# A nanobody on the helices and strand of RelE

The surface this nanobody covered on RelE, an addiction module toxin from Pseudomonadota, comprised an N-terminal strand and neighbouring helices, with hydrophobic side chains bordered by glutamates. Nothing was assayed: all structures and effects on binding were computed predictions.

Target sequence: MSPWHVTLLPAAEAELLRIPNDMQARFVHICELLESFGPHNVGLPHIRHLKDKLWEIRITGRDGIARAIYVASGEKTLTIPHVFIKKTQKTPQKNMAIAQKRLQSLHHG

Starting nanobody: QLQLVESGGGLVQAGGSMRLSCAASRNTGSYWRGWHRQAPGKQRELVAKIRFAVTQYADSVKGRFTISRDNTKNTVYLQMNSLKVEDTAVYYCAARVGPGGSPYWGQGTQVTVSS

Predicted structure:
């Protein structure tokens, strides 16, 4: 029985390194939970559904909240195309569009 | 089958520096690589680990030790500065190469810090 695996697109990895260090450590911890238990068994408050196949990871830190958008992309693989800091309530559509655009670019490889 | 080959250990005076290397026999992917150590009479403890270029350190080594990773060589390094006698231990590198399971371990390399 294979556990889950989390991977990041290069653009998302670059974004990850720009958020505060405590959030970076928190993100990696949540990835380990997802890989050990699967997304169904991790649930809230760490992850939530956004739209269609898009989900998000909530990364709470000392000075704010960062988010990572993910999709299931094959058998037991979660791919993260985008990491960002929550600025306003209106940004979810913009961030979903960024994620979707990056995921579409993979299919044209 | 993954093999991990450690190098760089030895004897060093307190206050000195040493660099450990751990070469993997193949690409270990986007999973953790790290270093643990075991001092006489103590349990093995995490020293440093790295994933997605994100690093984590034991409190006892923060500011003195630096883990880094060269994916083109499948190698991780541990730069150890300002060494203390308390850093004396066998240092083991570790790697995870797939989802789940126990990590693979190297055979260990002795680091001895003399006063």
């Amino acid at each position: 029985m294979s556990p889950w695996h989390v991977t990041l697109l290069p653009a998302a990895e670059a974004e990850l390194l720009r958020i505060p260090n405590d959030m970076q450590a928190r993100f990696v911890h949540i990835c380990e939970l997802l890989e050990s238990f699967g997304p169904h068994n991790v649930g809230l408050p760490h992850i939530r559904h956004l739209k269609d196949k898009l989900w998000e990871i909530r990364i709470t830190g000392r000075d704010g909240i960062a988010r990572a958008i993910y999709v299931a992309s094959g058998e037991k693989t979660l791919t993260i195309p985008h990491v960002f800091i929550k600025k306003t309530q209106k940004t979810p559509q913009k961030n979903m569009a960024i994620a979707q655009k990056r995921l579409q670019s993979l299919h044209h490889g | 089958q993954l093999q991990l080959v450690e190098s760089g250990g030895g004897l060093v005076q307190a206050g000195g520096s040493m660099r450990l290397s751990c070469a993997a026999s193949r690409n270990t992917g986007s999973y953790w690589r790290g270093w643990h150590r075991q001092a006489p009479g103590k349990q093995r403890e995490l020293v440093a680990k790295i994933r997605f270029a994100v690093t984590q350190y034991a409190d006892s080594v923060k500011g003195r030790f630096t883990i880094s990773r060269d994916n083109t060589k499948n190698t991780v390094y541990l730069q150890m500065n300002s060494l203390k006698v308390e850093d004396t231990a066998v240092y083991y590198c570790a790697a995870r190469v797939g989802p789940g399971g126990s990590p693979y371990w190297g055979q260990g390399t002795q680091v001895t810090v003399s006063s």

Numbering runs sequentially along each chain, without an antibody scheme. All substitutions were in the nanobody, and each trial began from the best design so far, called the working design.

## The loops along the strand and helices

Trial 1 changed S to N at position 30 in CDR1 and G to A at position 100 in CDR3. S30 had hydrogen-bonded to target H5, and G100 had grazed target P3. The variant was expected to roughly equal the working design in binding. N30 only brushed target V6, T7 and L8, and A100 made no steady contact.

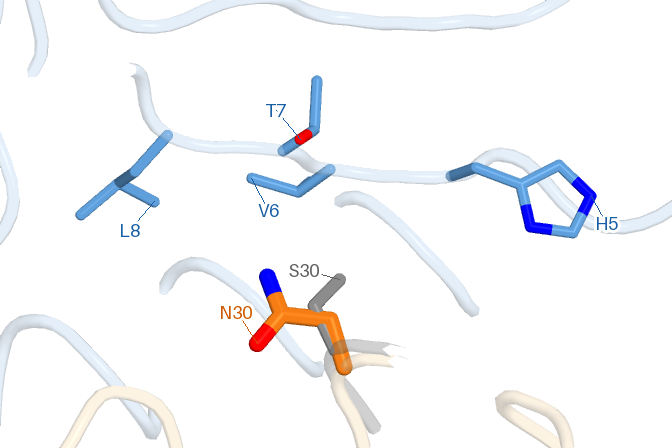
S to N at position 30 near target H5 to L8, with the old side chain gray, the new orange and the target blue. In every panel, a dashed line is a polar contact in that particular model; some don't hold up in repeat predictions, and the text doesn't count them.

Trial 2 examined Y to L at position 31 and G to V at position 100. Y31 had packed against and hydrogen-bonded to target H5, while G100 had skimmed target P3. Predicted binding was essentially unaffected. L31 lost contact, but V100 leaned on P3 and a shifted pose added bonds to target T7 and E13, perhaps compensating.

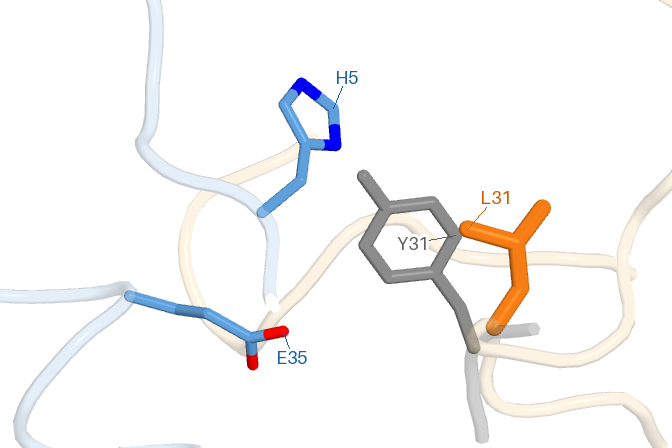
Y to L at position 31, with target H5 and E35.

Trial 3 paired R to Y at position 51 in CDR2 with G to L at the peripheral position 100. R51 had hydrogen-bonded to the backbone of target V6 and formed a salt bridge with target E35. Modelled binding went far down, and no reliable pose emerged. Tyrosine cannot form that bridge, a plausible cause, though neither substitution was isolated.

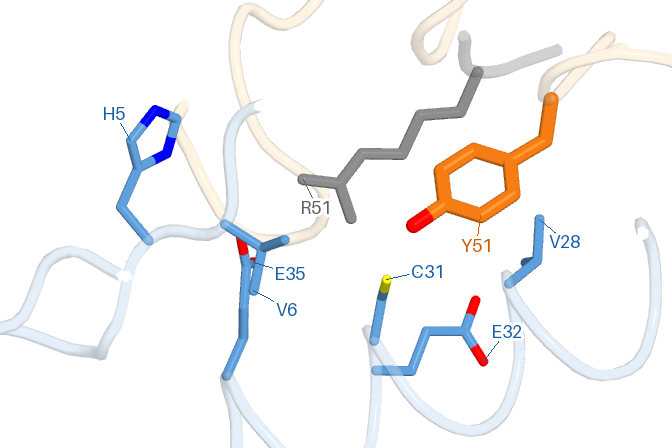
R to Y at position 51, with target V6, E32 and E35.

Trial 4 combined Y to T at position 31, A to L at position 53 and V to F at position 54. Y31 had touched target H5, A53 target L17, and V54 target L16, Q24 and V28. The variant was expected to fall far short of the working design. Its placement was uncertain, but two larger CDR2 side chains may have crowded the helices.

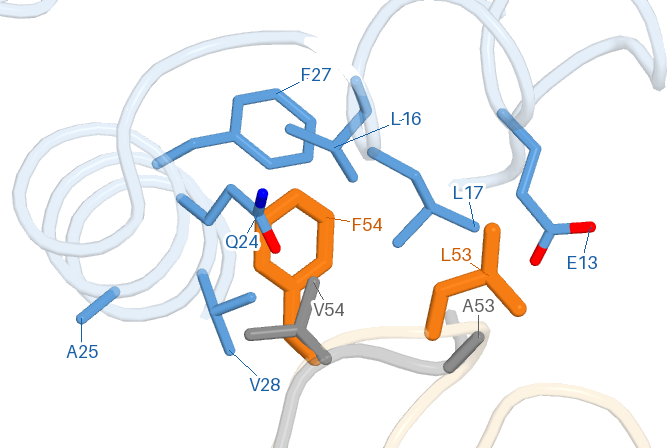
V to F at position 54 and A to L at position 53, laid onto the earlier pose near target L16, L17 and V28.

Trial 5 examined V to A at position 97 and P to A at position 99. V97 had lacked steady contact, while P99 had rested on target P3 and W4. Predicted binding was enhanced, and both substitutions were kept. In a shifted pose, the A97 backbone bonded to target H5, and A99 packed against target E32 while its backbone bonded to target E35. Binder S30 now bonded to target T7 and L8. Removing a branched side chain and a rigid ring may have let CDR3 settle closer.

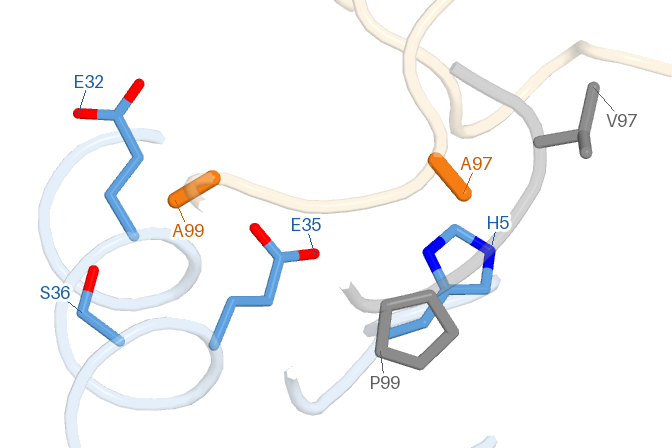
P to A at position 99 and V to A at position 97 near target H5, E32 and E35, with the old binder laid onto the new pose.

## The helical face and its borders

Trial 6 changed G to H at position 29, Y to Q at position 31 and R to E at position 51. G29 had grazed target E13, Y31 had lain against target H5, and R51 had held target V6 and E35. Computed binding fell sharply, with no dependable pose. A negative charge facing E35 would probably be repelled, though the other substitutions may have contributed.

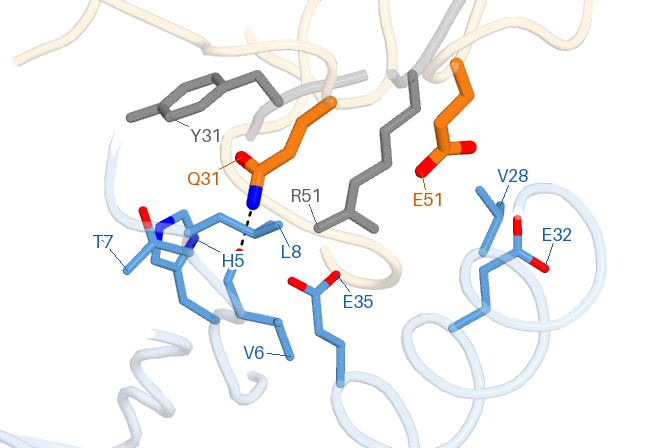
R to E at position 51 and Y to Q at position 31, with target H5, V6 and E35.

Trial 7 made S to T at position 30 and V to I at position 54. S30 had bonded to target T7 and L8, and V54 had nestled against target Q24, A25 and V28. The variant was expected to fall short of the working design. No clear pose resulted; one or both sites may have lacked room for an extra methyl group.

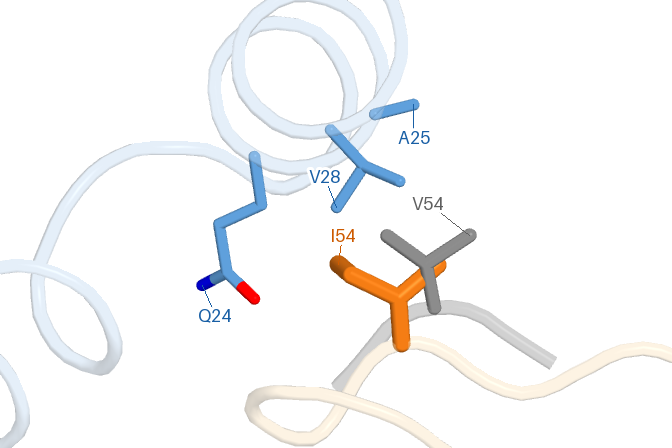
V to I at position 54, with target Q24, A25 and V28.

Trial 8 examined R to K at position 51 and V to E at position 54, replacing the partners of target V6 and E35 and of the patch around target V28. Predicted binding was greatly diminished, and the pose was unresolved. Lysine keeps the charge but lacks arginine's broad hydrogen-bonding group, while glutamate is costly to bury. Either could have been responsible.

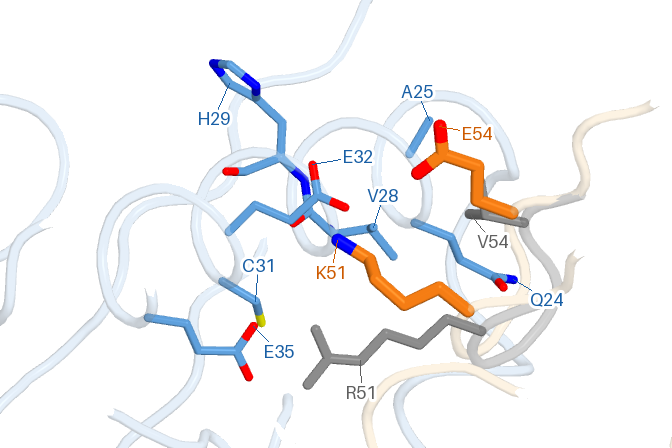
R to K at position 51 and V to E at position 54, laid onto the earlier pose near target V28, E32 and E35.

## The rim beside CDR3

Trial 9 changed G to Y at position 29, G to R at position 98 and G to W at position 100. G29 had brushed target E13, G98 target H5 and E35, and G100 target P3. Modelled binding dropped steeply, leaving no trustworthy pose. Three bulky replacements for flexible glycines may have distorted the loops.

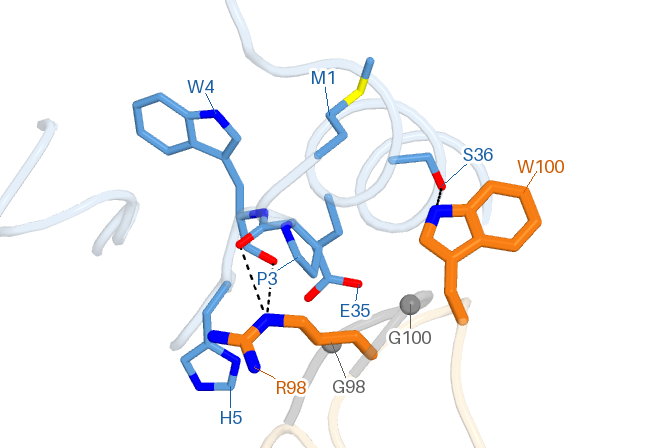
G to R at position 98 and G to W at position 100, with target P3, H5 and E35.

Trial 10 isolated G to A at position 100, where glycine had grazed target P3. The variant was expected to bind about as well as the working design. Alanine touched P3 just as lightly, suggesting its methyl group added little.

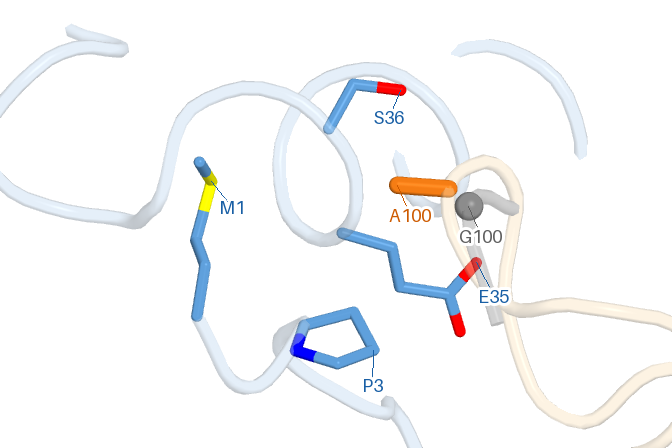
G to A at position 100, with target P3, E35 and S36.

Trial 11 examined W to S at position 32, G to N at position 98 and G to A at position 101. W32 had contacted target V28 and bonded to target E32, while the glycines had skimmed target P3, H5 and E35. Predicted binding was little affected. S32 lost contact, but N98 met P3 and E35, and binder K49 gained a salt bridge to E32, possibly offsetting the losses.

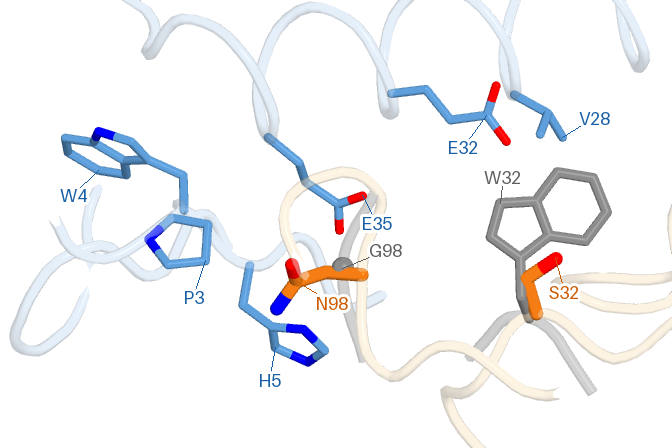
G to N at position 98 and W to S at position 32, with target P3, V28, E32 and E35.

## The strand edge and its surroundings

Trial 12 combined S to I at position 30, F to L at position 52 and G to I at position 100. S30 had bonded to the target strand, F52 had sat among target L8, L16, F27 and V28, and G100 had grazed target P3. Computed binding went far down, without a credible pose. Lost hydrogen bonds or a poorly filled hydrophobic patch could explain this.

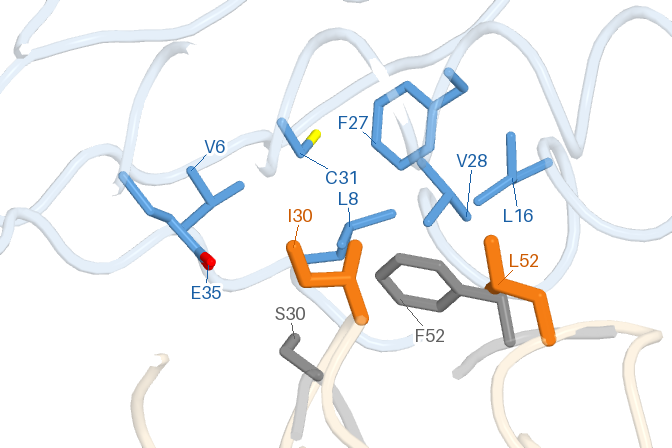
F to L at position 52 and S to I at position 30, with target L8, L16, F27 and V28.

Trial 13 changed only S to N at position 30, replacing the partner of target T7 and L8. The variant was expected to far surpass the working design in binding, and it was carried forward. N30 bonded to the backbone of target V6 and packed against L8, while binder R51 gained a salt bridge to target E32. The longer amide probably suited the exposed strand backbone. It had brought no gain in trial 1, so its benefit likely depended on the intervening CDR3 substitutions.

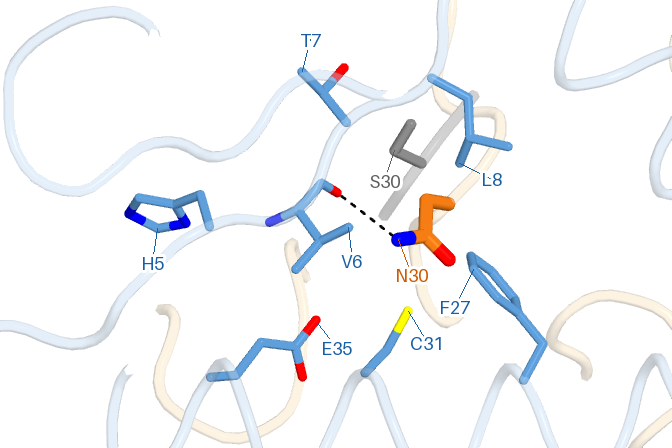
S to N at position 30, with target V6, T7 and L8.

Trial 14 examined G to R at position 29, W to I at position 32 and A to G at position 53. G29 had brushed target E13, W32 had bonded to target E32, and A53 had contacted target N21 and Q24. Predicted binding was enhanced, and all three were kept. In a shifted pose, R29 formed a salt bridge with E13, lay against target P10 and, like N30, bonded to the backbone of target L8. I32 and G53 made little contact, so arginine was the likeliest contributor, though it was not tested alone.

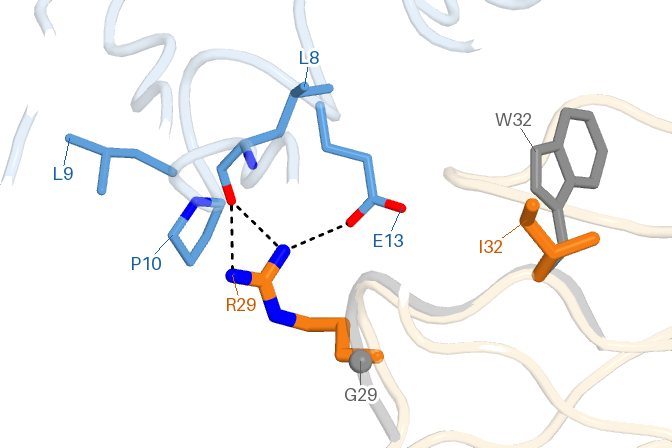
G to R at position 29 and W to I at position 32, with target L8, P10 and E13 and the old binder laid onto the new pose.

Trial 15 made G to N at position 98 and G to S at position 100, where both glycines had lightly touched the rim around target E35. Modelled binding stayed about flat. N98 packed against target P3 and E35, and S100 bonded to the E35 backbone. These added contacts did not explain the lack of gain.

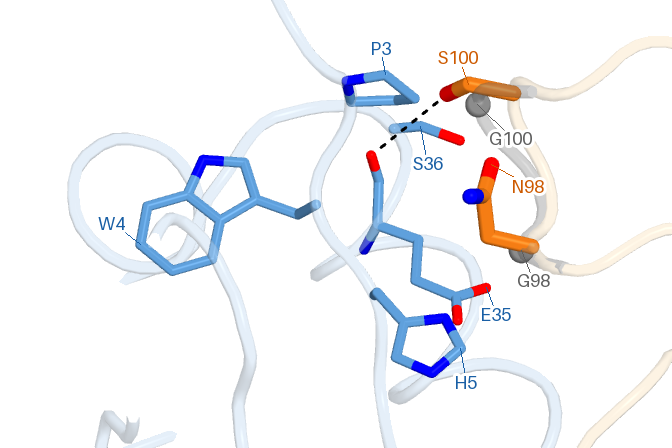
G to N at position 98 and G to S at position 100, with target P3, H5 and E35.

Trial 16 changed R to S at position 29 and G to Y at position 98. R29 had engaged target L8, P10 and E13, and G98 had grazed target H5 and E35. The variant was expected to fall short of the working design. S29 made no steady contact, a loss that Y98 apparently could not offset by packing against target P3, H5 and E35.

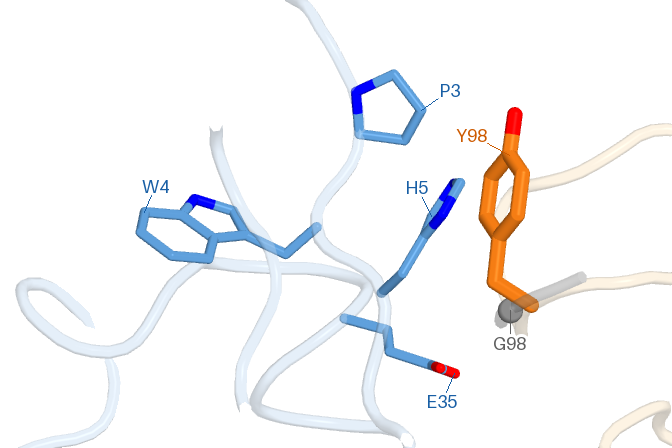
G to Y at position 98, with target P3, H5 and E35.

Trial 17 examined N to I at position 30, G to R at position 53 and A to G at position 99. N30 had held target T7 and L8, G53 had skimmed target E13 and L17, and A99 had engaged target E32 and E35. Predicted binding was greatly diminished. None of the new residues made steady contact, and the shifted pose cost binder R29 its hold on L8, suggesting a broad loss of fit.

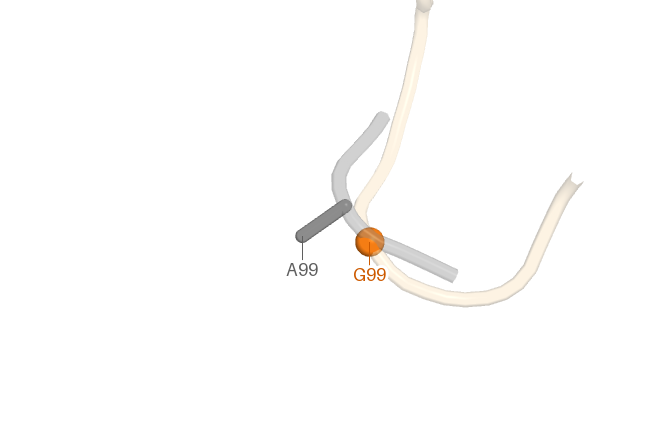
A to G at position 99, with the old binder laid onto the new pose and no target residue close enough to draw.

## The whole interface

The best design came from trial 14 and was predicted to bind far better than the start. It carried R29, N30, I32, G53, A97 and A99.

Final nanobody: QLQLVESGGGLVQAGGSMRLSCAASRNTRNYIRGWHRQAPGKQRELVAKIRFGVTQYADSVKGRFTISRDNTKNTVYLQMNSLKVEDTAVYYCAARAGAGGSPYWGQGTQVTVSS

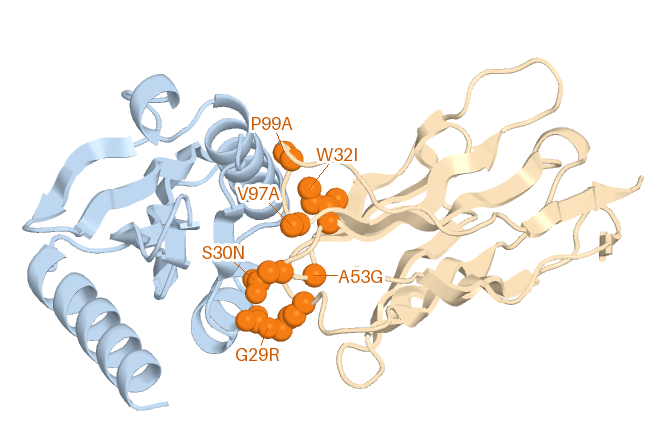
The final complex, with the target pale blue, the binder pale orange and side chains that differ from the start as orange spheres.

The predictions favored a hydrophobic centre flanked by positive charge. Aromatic F52 covered target V6, L8 and F27, and compact V54 met target L16, Q24 and V28. Around them, R29 and framework R69 paired with target E13, K49 with target E32, and R51 with target E35. R29, R51 and the polar N30 hydrogen-bonded to the target strand's backbone, while small alanines at positions 97 and 99 suited CDR3.

The predictions disfavored variants that replaced R51, F52 or V54, put threonine or isoleucine at position 30, or swapped several glycines for bulky residues, although each of these lessons came from combined substitutions. Extra rim contacts from positions 98 and 100 offered no predicted advantage.